Shaping a minibinder against a HepT-like domain

A tyrosine on a loop of the target is the landmark of this site, and all three helices of the starting minibinder gather around it. The target is a bacterial HepT-like domain-containing protein. Every structure here is a model, and every binding outcome is a prediction drawn from those models rather than a measurement.

Target sequence: MKPEPSQIAALSAMITRDLEAIHRLDAELTPLGMALNGVPAPGFRDVAAAGYVLHNIYTALENIFEQVSRTFENHVTDPVQWHRELLTKMFLEIPKIRPAVLPAELRGFLNDLRGFRHVFRHAYEFELDVEKLILLIHNWNKTRASLISALTRFRDNLLEQI

Starting binder: GKPKPMSPKQEKFIKEAISYLREHGDEEAQELADELEKLVDEFDEKINDPDFKEKFEELFMEVAKVIAKLVQ

That tyrosine is Y124, in the target loop that includes R121 through L128. Beside it lies a helical surface carrying F44, R45, A48, A49, Y52, H55 and F120. The binder's first helix runs past target F44 and the end of the loop, its second touches Y124, and its third stretches from Y124 across F120 and Y52 to R45. Each design changes the running best, initially the starting binder.

If we introduce I47→F + K53→L + K65→F, we see much looser predicted binding. Binder I47 and K53 originally flank target Y124, while K65 lies against target Y52. The variant cannot be placed reliably on the target, so we cannot tell which change is responsible.

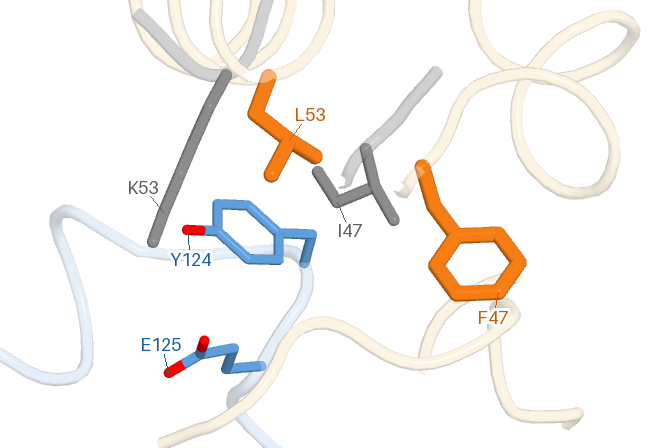
Binder K53→L and I47→F near target Y124 and E125, with old side chains gray, new ones orange and target residues blue. In every panel, a dashed line is a polar contact in that particular model; the text follows the consensus of the predictions, so the two can differ.

The Y20→I + A64→W + K65→Y variant is predicted to bind far less tightly than the running best. I20 adds target F44 to its R45 contact, Y65 keeps Y52, and W64 spreads beyond Y52 and F120 to F44, A48 and L128. But the binder's first helix loses contacts, including Q10's hydrogen bond to the target E125 backbone. The tryptophan may be wedging the partners apart.

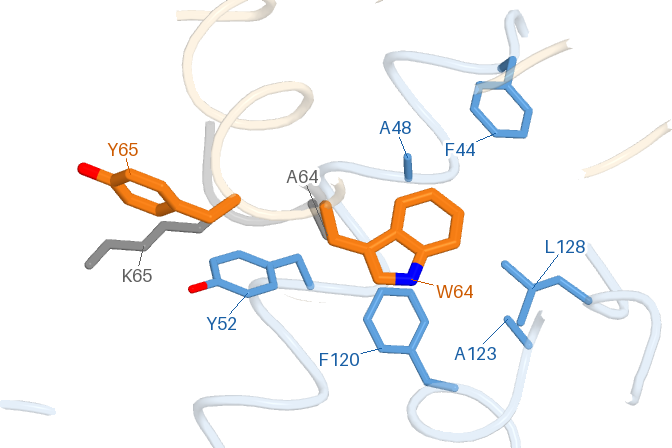
A64→W and K65→Y with target F44, A48, Y52, F120 and L128.

A64→V, in the binder's third helix, disfavors predicted binding. Valine touches the same target rings, Y52 and F120, but binder F60 loses F120, and a new salt bridge from binder K9 to target E127 does not compensate. I infer that there is little room here beyond a methyl group.

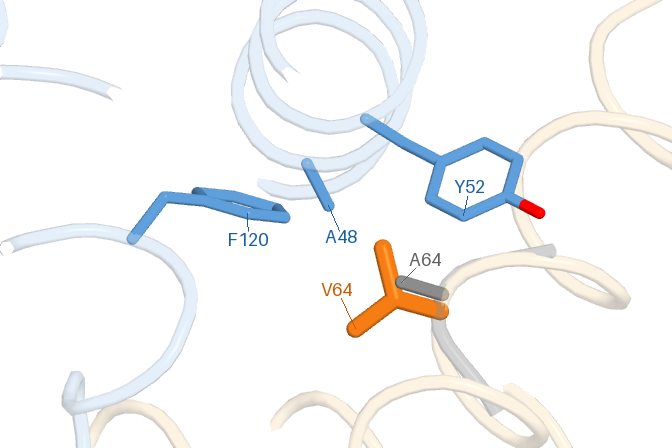
A64→V with target A48, Y52 and F120.

With E57→L + A64→K, binding is expected to decrease. Leucine stays against target H122 and Y124 but cannot make the glutamate's hydrogen bonds to them. K64 hydrogen-bonds to the target F120 backbone and leaves Y52, while binder Q10 loses its hold on the loop. Either change could be costly.

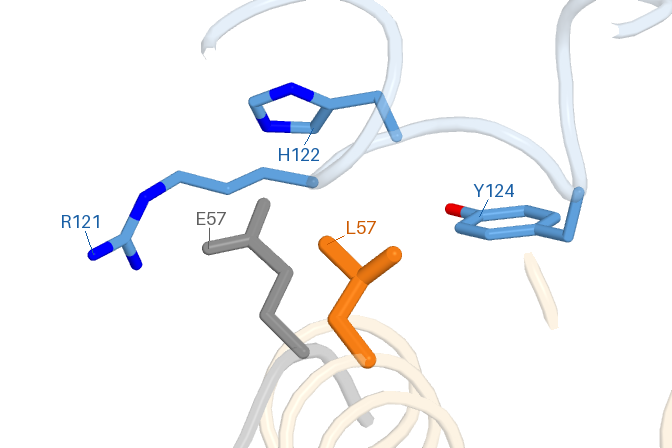
E57→L with target R121, H122 and Y124.

If we make I67→V, the model gives looser binding. The shorter side chain trades target F44 for R45, and binder I14 and E57 both lose target Y124. Isoleucine's extra carbon probably helps seat the helix against F44.

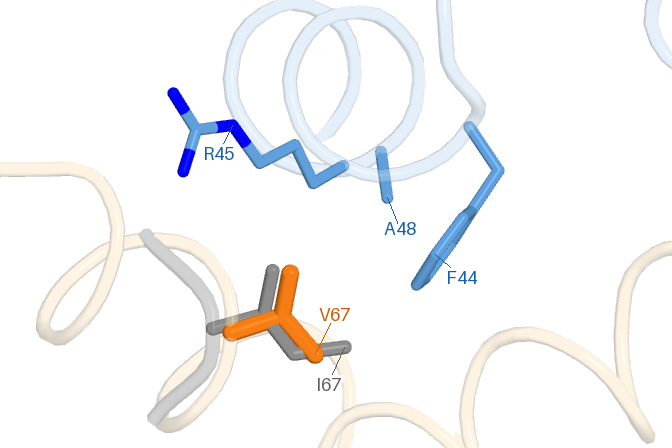
I67→V with target F44, R45 and A48.

The I14→A variant should, by prediction, bind less tightly. Isoleucine reaches target Y124 from the first helix, whereas alanine makes no lasting contact, and binder Q10's bond to the target E125 backbone goes too. This position seems to need hydrophobic bulk.

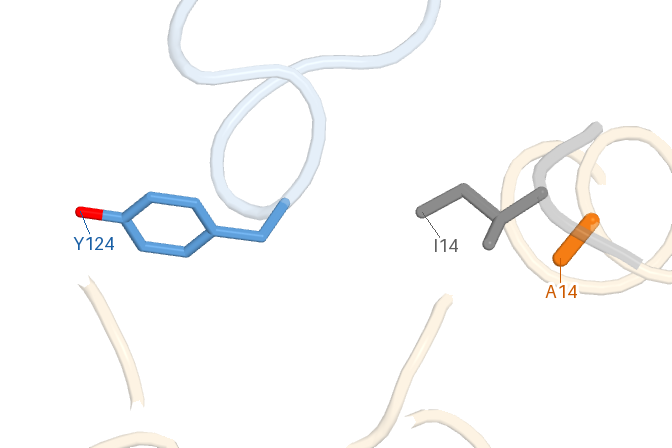
I14→A with target Y124.

F56→P + F60→M + V71→Y strongly disfavors predicted binding. Binder F56 originally meets target Y124, F60 meets F120 and A123, and V71 meets R45 and A49. No dependable complex emerges. Proline, which lacks the backbone NH a helix needs, is a natural suspect, though it is not tested alone.

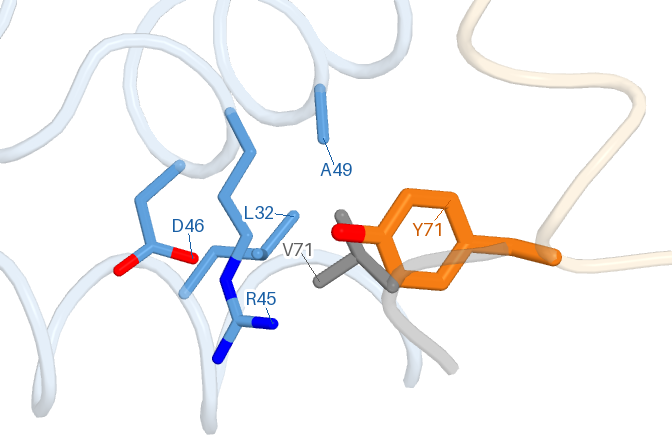
V71→Y, laid onto the earlier design's pose, with target L32, R45, D46 and A49.

Once we make I14→P + M61→F, binding is expected to fall sharply, and the binder's placement again becomes uncertain. Proline may disrupt the first helix where I14 meets target Y124. A rigid ring may also fit poorly where flexible M61 lies among target Y52, H55, F120 and R121.

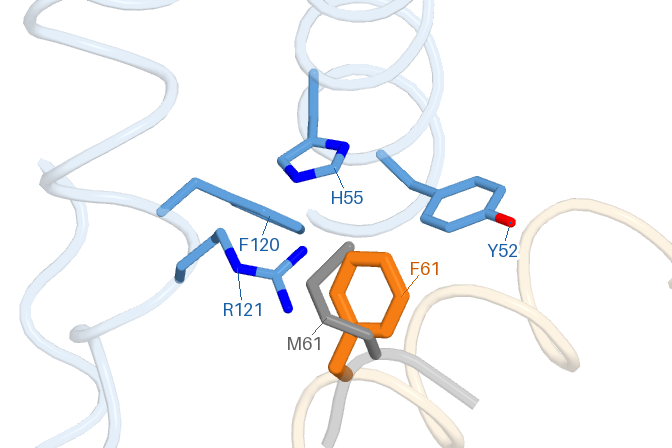
M61→F with target Y52, H55, F120 and R121.

If we introduce E16→Q + K53→R + M61→L, we see tighter predicted binding, and this becomes the running best. Q16 keeps target F44, R53 only grazes Y124, and L61 keeps H55, F120 and R121 while releasing Y52. Leucine suits a helix and has less flexibility to lose than methionine, but the contacts neither explain the gain nor single out a change.

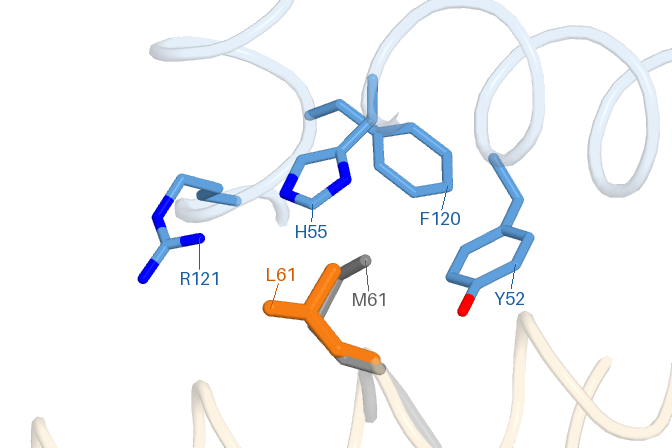
M61→L with target Y52, H55, F120 and R121.

The F60→V variant is expected to bind much less tightly than the running best. Valine keeps target A123 but no longer reaches F120, and binder I14 loses target Y124. The phenylalanine ring probably fills the space between the target's helix and loop, supporting neighboring contacts as well.

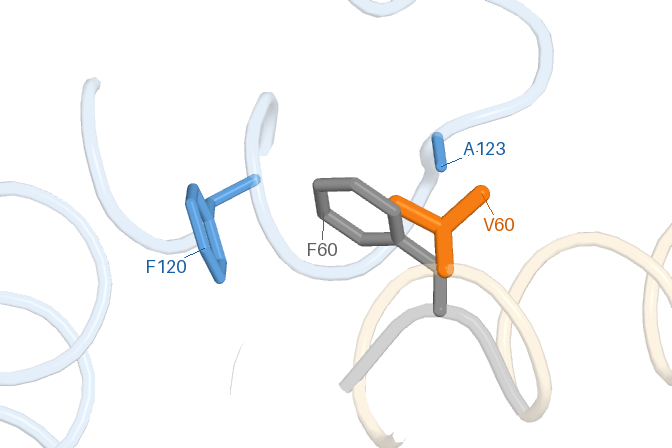
F60→V with target F120 and A123.

M6→L, in the loop before the binder's first helix, disfavors modeled binding. Both side chains touch target Y124, but with leucine, binder I14 loses that ring and Q10 shifts along the target loop. The unbranched methionine may fit this crowded corner more easily.

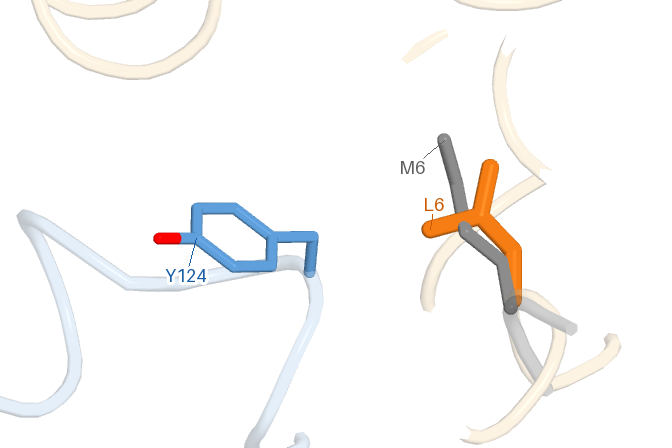
M6→L with target Y124.

With A68→L, binding is expected to increase, and we carry the change forward. In the running best, alanine touches only target A49. Leucine extends to target Y52 and V53, while binder I67 picks up target A48. Apparently there is unfilled hydrophobic space here, just one helical turn from A64.

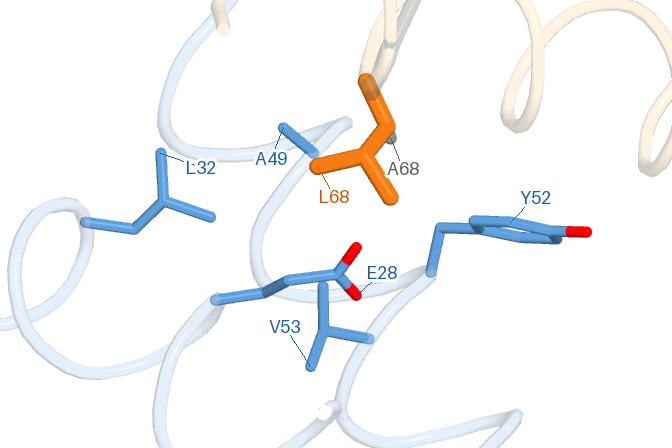
A68→L with target E28, L32, A49, Y52 and V53.

If we try Q16→I + F56→E + A64→S, predicted binding is far looser, with no trustworthy arrangement of the complex. The original residues meet target F44, Y124 and the Y52/F120 pair, respectively. A charge and a hydroxyl replacing nonpolar groups could both be costly to bury, but their effects cannot be separated.

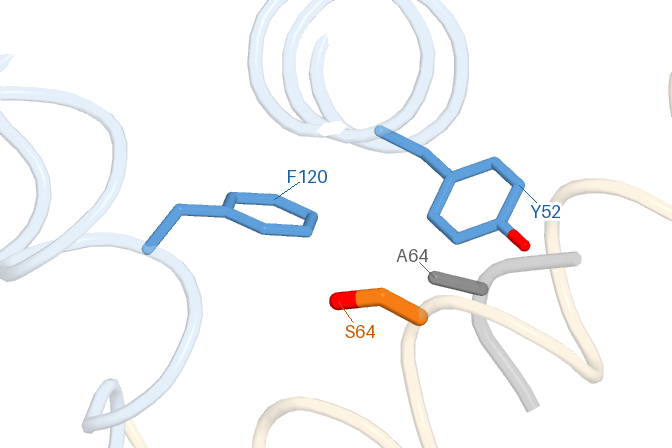
A64→S, laid onto the earlier design's pose, with target Y52 and F120.

The F43→M + E57→M + V71→K variant is predicted to bind much more weakly. M43 keeps target Y124, but M57 leaves it and gives up the salt bridge that E57 now makes with target R121. K71 loses valine's contacts with target R45 and A49, perhaps repelled by the arginine, and binder Q72 loses its hydrogen bond to target E28.

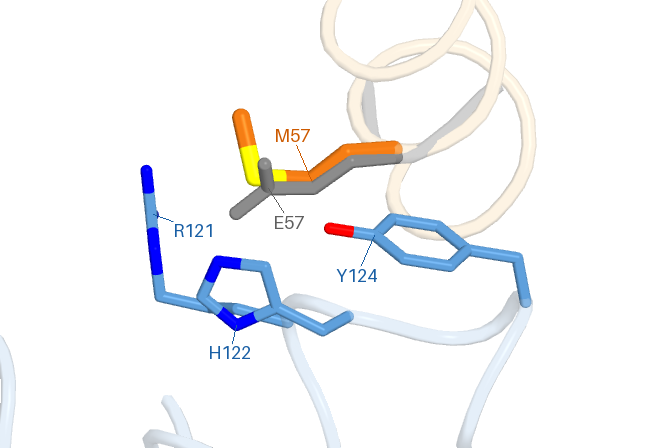
E57→M with target R121, H122 and Y124.

G1→H, at the binder's N-terminus, has an essentially neutral influence on predicted binding. Neither residue makes lasting contact with the target, so the running best keeps its glycine.

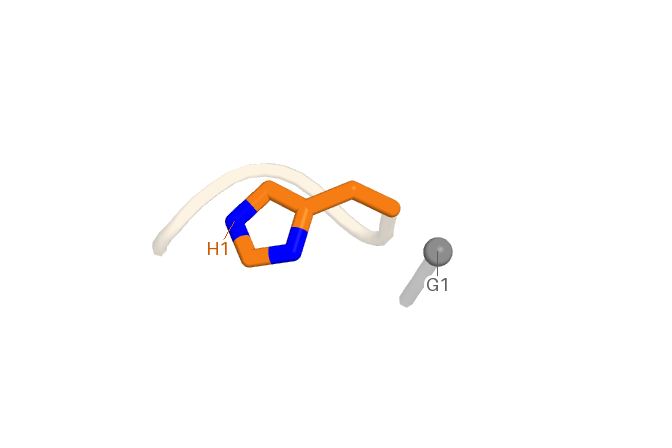
G1→H, with no target residue close enough to be drawn.

Once we make I14→F, binding is expected to increase, giving a new running best. The ring touches target A123 as well as Y124, and binder Q10 gains hydrogen bonds to the backbone of both. Alanine, isoleucine and phenylalanine thus suggest that more hydrophobic bulk here settles the first helix against the loop.

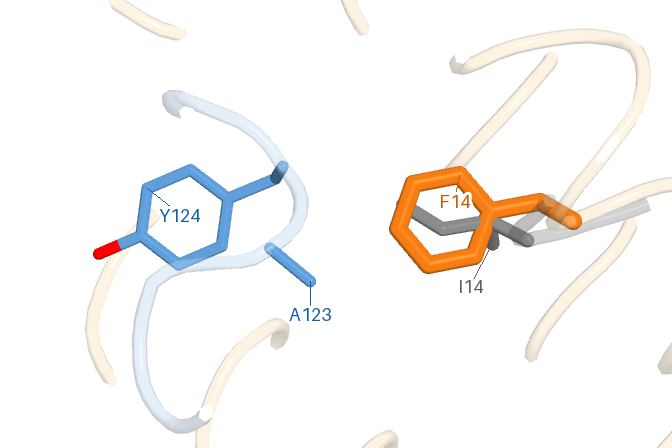
I14→F with target A123 and Y124.

If we introduce Q10→K + F13→I + Y20→T, we see much looser predicted binding. K10 still bonds to the target Y124 and E125 backbone but loses A123 and E127. I13 gives up target L128 and scarcely reaches F44, and T20 keeps only R45. Removing both rings probably leaves F44 poorly covered, though the lysine may share the blame.

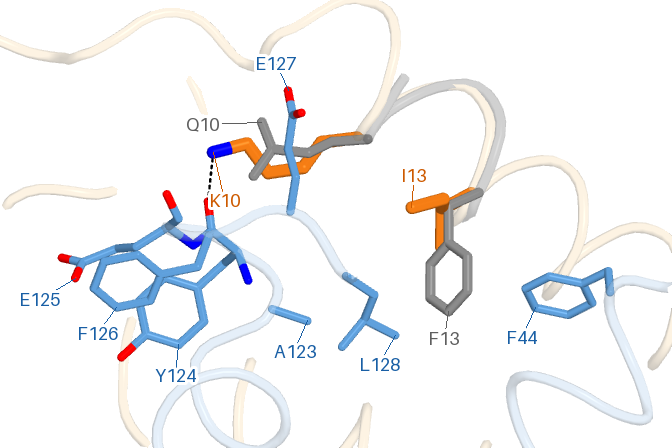
Q10→K and F13→I with target F44 and the loop from A123 to L128.

The R53→Y + E57→Y variant is expected to bind far less tightly. Y53 hydrogen-bonds to the backbone of target R121 and H122, and Y57 to H55 and R121. However, the R121 salt bridge disappears and binder F14 is displaced from target A123 and Y124 toward F126. Two added rings may crowd the loop despite their new bonds.

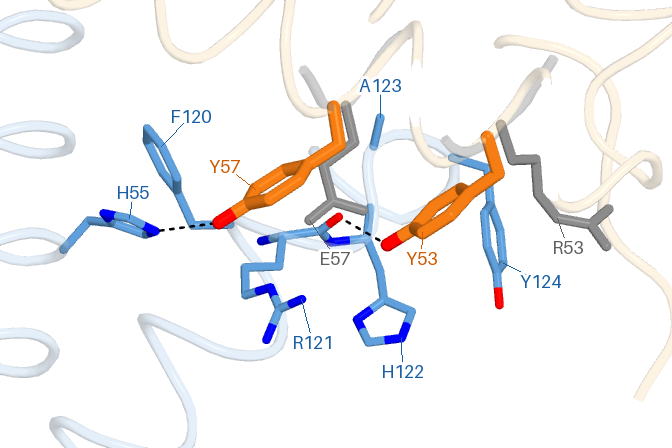
R53→Y and E57→Y with target H55, R121, H122 and Y124.

P3→Y + E57→S favors predicted binding, and both changes are kept. Y3 reaches target E125, where proline had no lasting contact. S57 trades the target R121 salt bridge for a hydrogen bond to that residue's backbone and touches Y124, although binder F14 loses Y124 and Q10 loses its bond to E125. The salt bridge appears dispensable, but neither change can be credited alone.

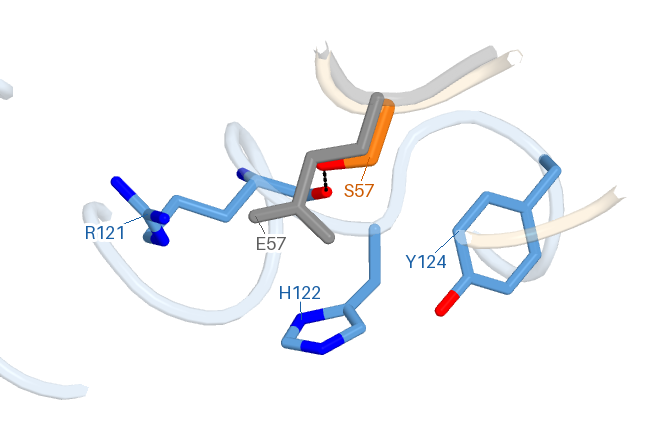
E57→S with target R121, H122 and Y124.

That design is the best overall, with a confidently modeled interface and much stronger predicted binding than the start. It carries P3→Y + I14→F + E16→Q + K53→R + E57→S + M61→L + A68→L.

Final binder: GKYKPMSPKQEKFFKQAISYLREHGDEEAQELADELEKLVDEFDEKINDPDFREKFSELFLEVAKVILKLVQ

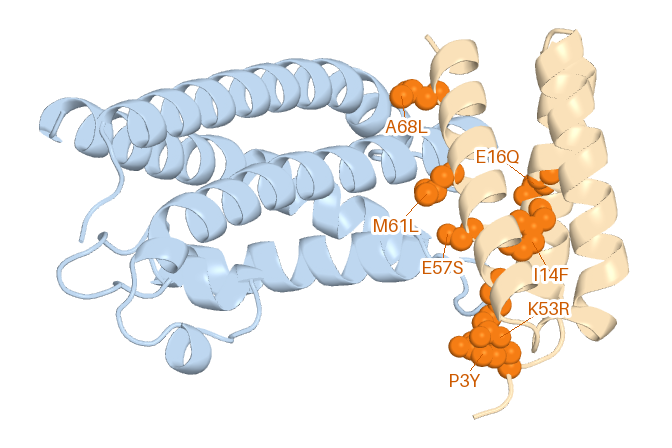
The final complex, with the target pale blue, the binder pale orange and side chains that differ from the start as orange spheres.

The predictions favor a binder that fits hydrophobic side chains closely to the target's aromatic surface and its Y124 loop. Single changes give the clearest guidance: phenylalanine at binder 14 and 60 beside target A123 and F120, leucine at 68 over A49, Y52 and V53, isoleucine at 67 against F44, flexible methionine at 6, and tiny alanine at 64 between Y52 and F120.

With less direct evidence, they favor keeping binder F13 and Y20 around target F44, and F43, I47 and F56 around Y124, with leucine at 61 and valine at 71. Polar side chains suit the places where the target offers its loop backbone, as binder Q10 and S57 illustrate.

The things to avoid are enlarging position 64, shrinking 14, 60 or 67, and probably putting proline in a helix, charge on the hydrophobic face or paired rings at 53 and 57. A new contact seems to help predicted binding only when the rest of the interface can accommodate it.